Designing a minibinder against an ESX-1 secretion-associated protein from Actinomycetes

Target sequence: MAHTGKEFGTDLYGLKQVANSDLPTVSAAYDSAVDKCASARDGVSGISGVPEQFVAEGGAVADKYQRAHDSVIGLLRKTRENLDETAEALNQAADQYAEDDRAAAARLQQLLDDRGTPKPE

Starting binder sequence: MKKKSLVAVIGEDDDGIKMGLFEFEAEDEKEAKKKAKEKAKEIIKKEFSDFDPDNISAFVSSDKDFMENMKEMKKIVKLFKKIEKKFYKKFLN

Predicted structure:
Amino acid sequence: MAHTGKEFGTDLYGLKQVANSDLPTVSAAYDSAVDKCASARDGVSGISGVPEQFVAEGGAVADKYQRAHDSVIGLLRKTRENLDETAEALNQAADQYAEDDRAAAARLQQLLDDRGTPKPE
Amino acid sequence: MKKKSLVAVIGEDDDGIKMGLFEFEAEDEKEAKKKAKEKAKEIIKKEFSDFDPDNISAFVSSDKDFMENMKEMKKIVKLFKKIEKKFYKKFLN
């Protein structure tokens, strides 16, 4: 069962603030982290692989190290993409909720008019 | 004279990336590699037992930049998981 409409409506307003303020700030921090990982990927020496069953034998340790960094970078970028998509979906949901609420109000007024309810005029 | 080294275990699963780090001291490079091998096996057994071994990597180095980079990467991964769980659970459930 979804949460009550009051809780969901309040969360939608808060979600728009998160999507348009907090998420861009976090996205910038993740871009910085990706840059740091990319620099670290290329910038170290003296690295050894440990236990053979979990490190490729015969391969260059530098290549394995770089691929591990690429994996971290890829997951950071993918998760940032998911957060961006979530923010877009939350904005669309909030907009649809407001549109549905407006449409429901308009339909109710039309039904009242059709029933001959006297209008102040 | 003892020298600081760090072993890093990095794994990927359905929840994202997991990292285990262990800093230690060793008298020389041979001892450092031996300690790192033993500790990496321990970390993998305790924290990565449900990971596909092909998705686990482990490294050791006494290089200062390596140690700083691994510590920073772990902080970033932890922060990202915390934010992801907070937002996705709240709004996807």

All structures and binding effects described here are predicted by computation, and none was measured in a laboratory.

1. The starting binder, the first baseline, has no reliable pose, so its Phe66 and Glu84, both in helix 2, have no assignable contacts. Do F66S and E84K leave the target bound more firmly in the prediction? Result: No, about as firmly. Trading an aromatic ring for a hydroxyl and reversing a charge leaves the pose unresolved, and neither mutation is kept.

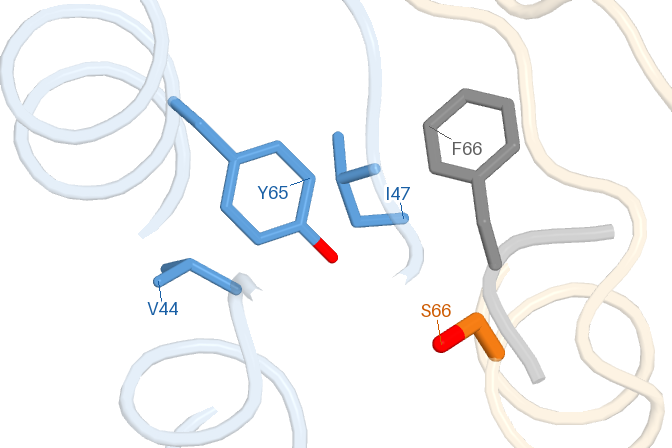
F66S near target Val44, Ile47 and Tyr65, with the old side chain gray, the new one orange and target residues blue. In every panel, a dashed line is a polar contact in that particular model; a bond that most other predictions lack is treated as absent in the text.

2. Binder Glu12 in strand 1 and Ala58 in strand 3 also lack known partners. Would E12Q with A58K be a predicted gain or loss for binding? Result: A loss. The pair makes the binder more positive, but without a dependable pose, contacts cannot explain the decline. Both are dropped.

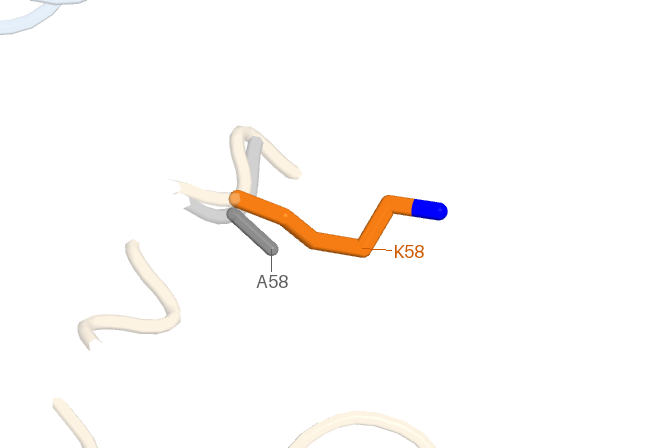
A58K, with the old binder laid onto the new pose and no target residue close enough to draw.

3. Binder Met73, in helix 2, cannot yet be placed against the target. Does M73L improve modelled binding? Result: No, it stays about the same. This conservative hydrophobic swap does not settle the pose, and the baseline stands.

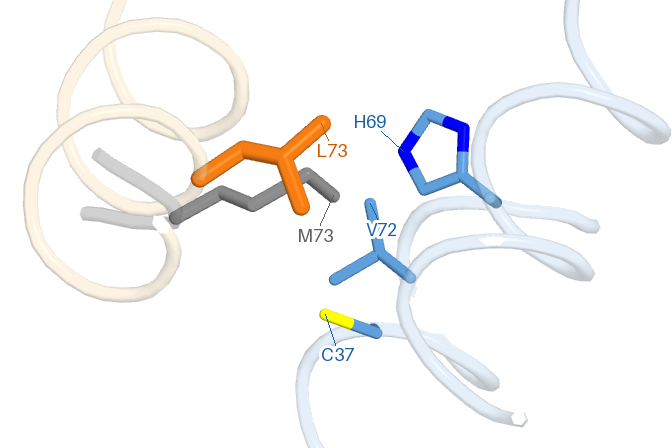
M73L with target Cys37, His69 and Val72.

4. Binder Asn69 and Phe80, in helix 2, have no established contacts either. Should N69S and F80D go into affinity maturation? Result: Yes; they are predicted to boost binding, and form the new baseline. A credible pose appears, with Ser69 against target Cys37 and Asp80 hydrogen-bonded to target Tyr30. That bond, impossible for a phenylalanine side chain, may help position the helix, though neither mutation is tested alone.

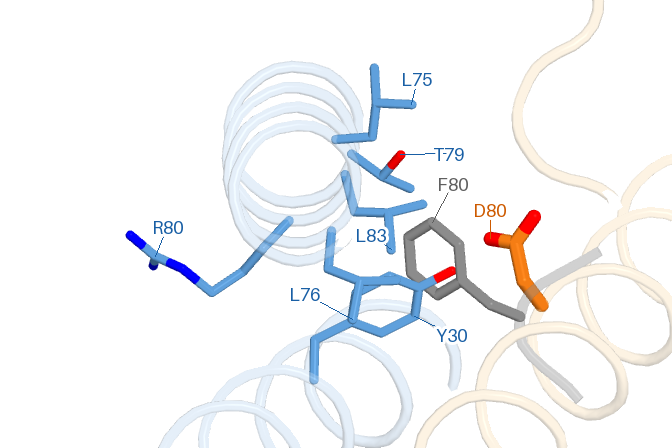
F80D with target Tyr30, Leu75, Leu76 and Thr79.

5. In helix 2, binder Phe66 now rests on target Val44, Ile47 and Tyr65, while binder Lys86 forms a salt bridge with target Asp22. Is the target expected to be held more firmly after F66L and K86N? Result: No, less firmly, so both are discarded. The pose becomes uncertain again. Losing the charge pair is a plausible cause, but altered packing at position 66 could contribute.

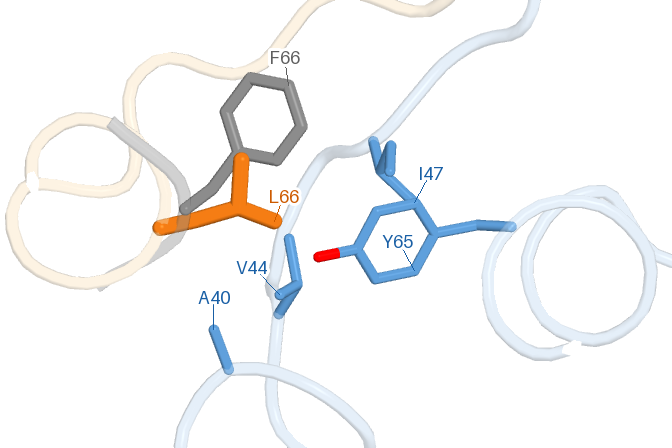
F66L laid onto the earlier pose, with target Ala40, Val44, Ile47 and Tyr65.

6. Binder Met73 touches target Cys37, His69, Val72 and Ile73, while binder Leu79, further along the helix, only grazes target Ala29. Would M73L with L79F be a computed gain or loss? Result: A gain, and both are kept. Leu73 retains those partners except Ile73, and the larger Phe79 reaches Ala29 and target Tyr30. The pose shifts, bringing binder Ile17 onto target Ser71 and pairing binder Glu72 with target Lys36, while some strand contacts disappear. Better hydrophobic packing may be responsible, but credit cannot be divided.

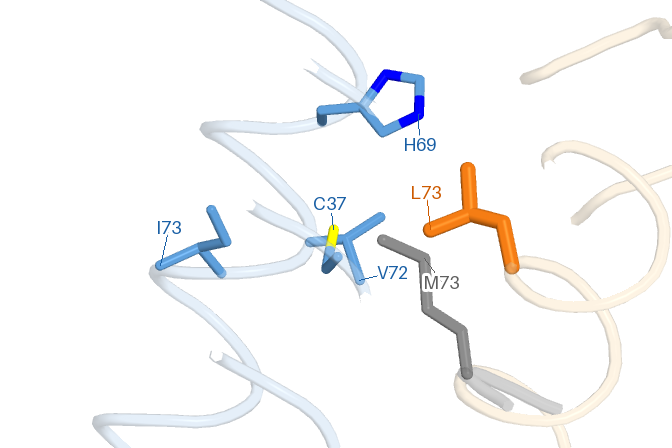
M73L with target Cys37, His69, Val72 and Ile73.

7. Binder Phe66 now leans only on target Tyr65. Does F66S raise predicted binding here? Result: Yes, binding goes up, and Ser66 joins the baseline. It hydrogen-bonds to the backbone of target Gly43 and Gly46 and nestles against Gly46 and Ile47. Binder Ser69 also bonds to the backbone of target Ala40, although the salt bridge to target Lys36 is lost. A small hydroxyl seems to suit this loop's accessible backbone, an advantage that in round 1 may have been hidden by the lack of a settled pose.

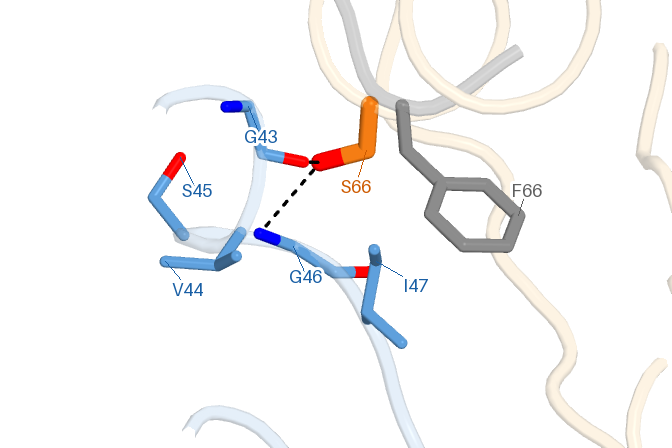
F66S, with the old binder laid onto the new pose, beside target Gly43 through Ile47.

8. Binder Asp63, in the loop before helix 2, touches target Gly46, and binder Ser66 has the backbone bonds just described. Do D63N and S66V belong in affinity maturation? Result: Yes; together they boost computed binding and are carried forward. Asn63 merely brushes target Ile47, Val50 and Pro51, while Val66 lies against target Tyr65. The pose moves: binder Leu73 gains target Ala68, and the backbone of binder Ala58 switches from target Val50 to Lys64. Serine's bonds are evidently not indispensable, and the benefit may come from the rearrangement or from removing the aspartate's charge.

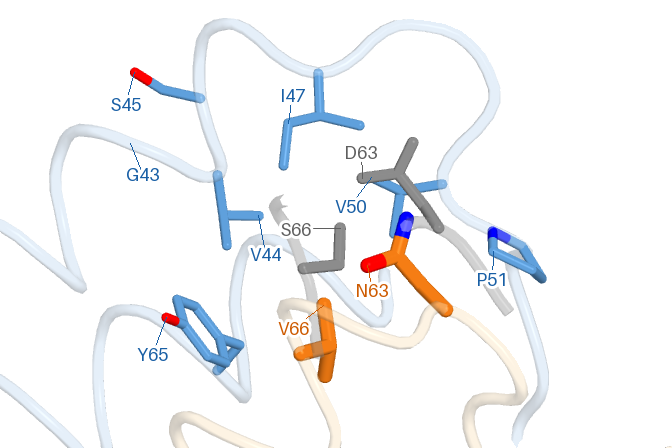
S66V and D63N with target Gly43, Val44, Ser45, Ile47, Val50, Pro51 and Tyr65.

9. Binder Asp80 hydrogen-bonds to target Tyr30 and Thr79 and lies against Tyr30, Leu75 and Leu76. Late in helix 2, binder Phe87 touches target Leu83 and Thr86. Do D80E and F87W give a firmer modelled hold? Result: No, a weaker one, and neither stays. Glu80 keeps the same neighbors but bonds to Tyr30 through its backbone, while Trp87 moves to target Asp22 and Leu23. Either larger side chain may fit less well.

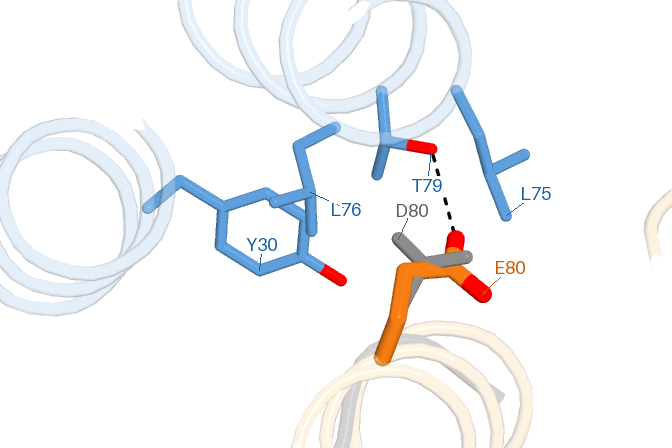
D80E with target Tyr30, Leu75, Leu76 and Thr79.

10. Binder Glu12 touches and hydrogen-bonds to target Ser71, and binder Phe79 sits against target Tyr30. Would E12Q with F79N be a predicted gain or loss? Result: Neither one, so the baseline is unchanged. Gln12 preserves the hydrogen bond, Asn79 has no lasting contact, and binder Ile83 leaves target Leu83. Unless the effects cancel, neither the charge at 12 nor the ring at 79 is essential here.

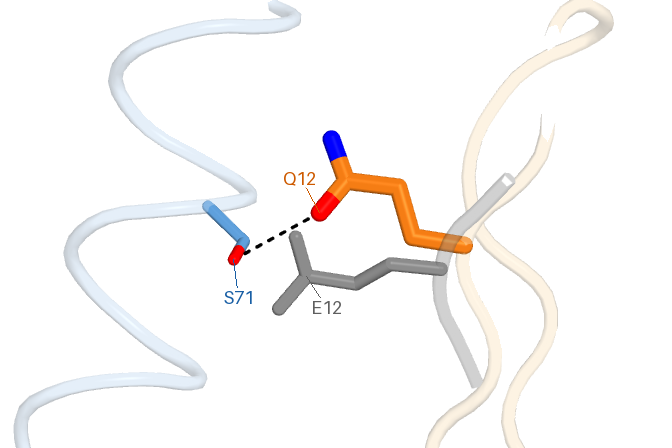
E12Q with target Ser71.

11. Binder Lys37, in helix 1, has no consistent partner, while the backbone of binder Ala58 bonds to target Lys64. Do K37L and A58V improve expected binding? Result: No, it is far worse, and both are rejected. No reliable pose survives. Valine may crowd a strand that must approach the target closely, though the lost lysine could matter too.

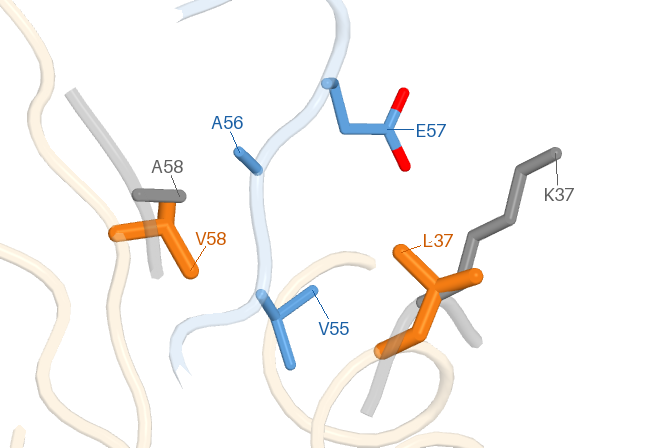
A58V and K37L with target Val55, Ala56 and Glu57.

12. Binder Phe59, in strand 3, lies against target Val61, Lys64 and Tyr65, and binder Leu73 against target Ala68, His69 and Val72. Should F59A and L73M be taken into affinity maturation? Result: No; they are predicted to undermine binding severely. The pose is no longer trustworthy. Methionine at 73 was compatible with a pose in round 4, which makes removal of the Phe59 ring the likelier cause.

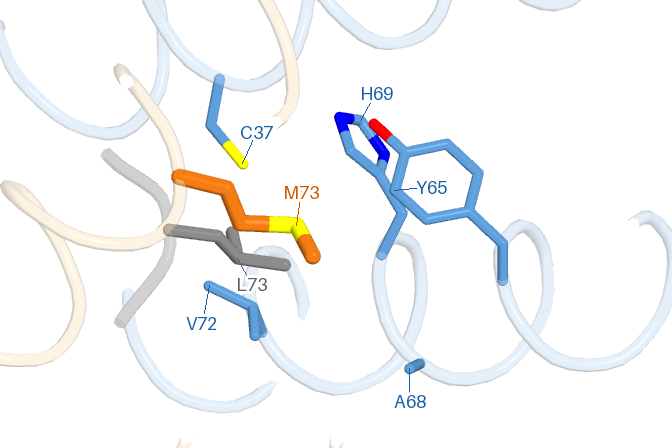
L73M with target Cys37, Tyr65, Ala68, His69 and Val72.

13. Binder Ser69 touches and hydrogen-bonds to target Tyr65, which binder Phe59 also contacts. Do F59L and S69A leave the target more firmly bound in the model? Result: No, much less firmly, and both are dropped. The binder has no clear placement. Leucine lacks the flat ring and alanine lacks the hydroxyl, so the pair may weaken two holds on the same tyrosine.

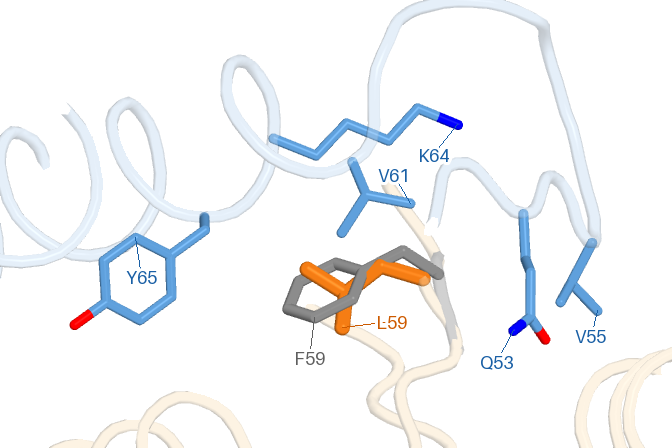
F59L laid onto the earlier pose, with target Gln53, Val55, Val61, Lys64 and Tyr65.

14. Binder Ala58 still bonds to target Lys64, and binder Leu73 covers target Ala68, His69 and Val72. Would A58L with L73V be a modelled gain or loss? Result: A large loss, with no dependable pose, so neither is kept. Lysine, valine and leucine at 58 have each accompanied a decline, suggesting limited room, though each came with a second mutation. Valine at 73 is also shorter and less favorable in a helix.

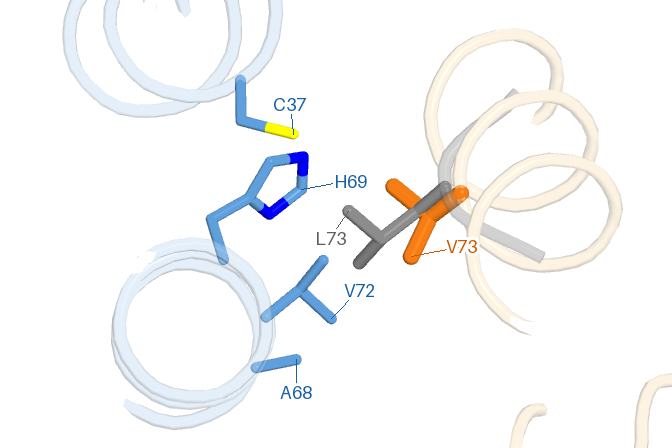
L73V laid onto the earlier pose, with target Cys37, Ala68, His69 and Val72.

15. Binder Phe59 and, in helix 2, binder Met70 both press on target Tyr65. Do F59Y and M70V make the predicted binding better? Result: No, much worse; the pose becomes uncertain and the baseline stands. The added hydroxyl may be hard to accommodate, or valine may lack methionine's reach. Every replacement of Phe59 has fared badly, although none was made alone.

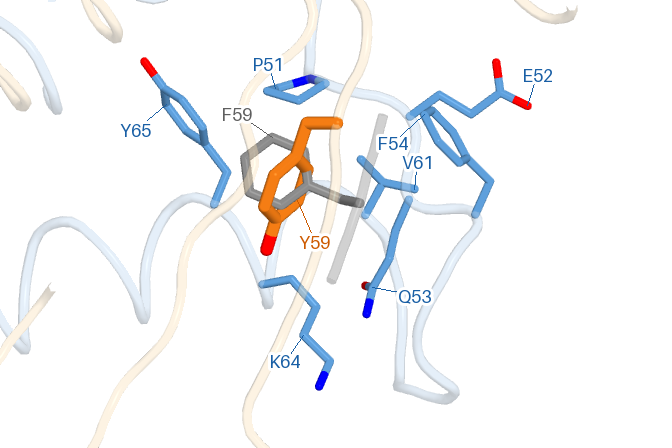
F59Y with target Pro51 through Phe54, Val61, Lys64 and Tyr65.

16. Binder Val66 rests on target Tyr65, while binder Lys74, also in helix 2, makes no regular contact. Should V66S and K74Y go into affinity maturation? Result: Yes; they boost predicted binding and are both kept. Ser66 touches target Val44 and bonds to the backbone of Ser45. As the pose shifts, binder Lys37 forms a salt bridge with target Glu52, binder Ile44 meets target Gln53, and binder Ala58 leaves target Lys64 to pair again with the backbone of Val50. Serine may suit the loop as in round 7. Tyr74 has no steady partner, so contacts do not reveal its contribution.

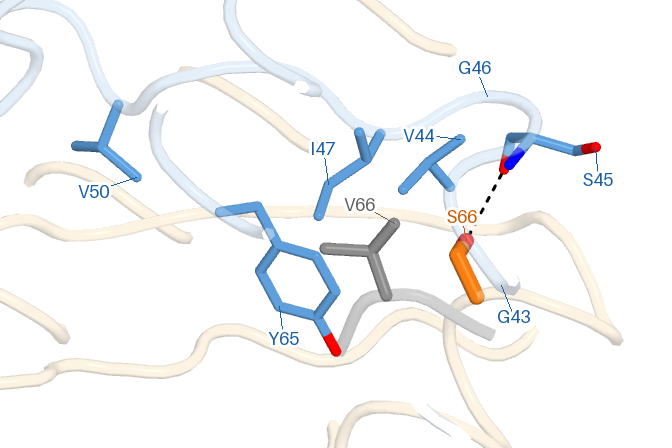
V66S with target Gly43 through Ile47, Val50 and Tyr65.

The best design overall comes from round 16 and carries D63N, F66S, N69S, M73L, K74Y, L79F and F80D. It has a confidently modelled interface and is predicted to bind far better than the start.

Final binder sequence: MKKKSLVAVIGEDDDGIKMGLFEFEAEDEKEAKKKAKEKAKEIIKKEFSDFDPDNISAFVSSNKDSMESMKELYKIVKFDKKIEKKFYKKFLN

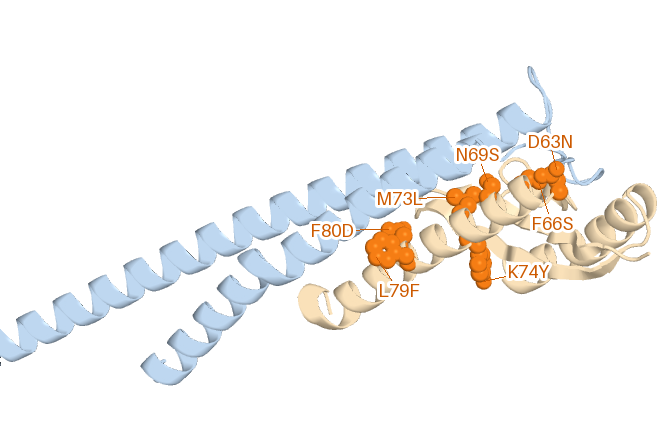
The final complex, with the target pale blue, the binder pale orange and side chains that differ from the start as orange spheres.

The predictions favor a binder that grips the target's loop with a strand and lays a helix along its helices. In the strand, they favor a small Ala58, backbone pairing from positions 58 and 60 to target Val50 and Ser48, and Phe59 against target Ile47, Val61, Lys64 and Tyr65. In the helix, serines at 66 and 69 suit the target backbone at Ser45 and Ala40. Hydrophobic Met70, Leu73, Ile76 and Phe87 cover target Tyr65, Val72, Leu76 and Leu83, respectively, and the short, acidic Asp80 bonds to target Tyr30. At the edges, binder lysines 37 and 41 pair with target Glu52, and binder Lys90 with target Asp22.

Binder positions 12 and 79 appear more forgiving. The predictions argue against enlarging Ala58 or replacing Phe59, and more tentatively against shortening Met70 or Leu73, removing the Ser69 hydroxyl, enlarging Asp80 or Phe87, or neutralizing Lys86. All of these cautions rest on paired mutations, so none is established for a single position.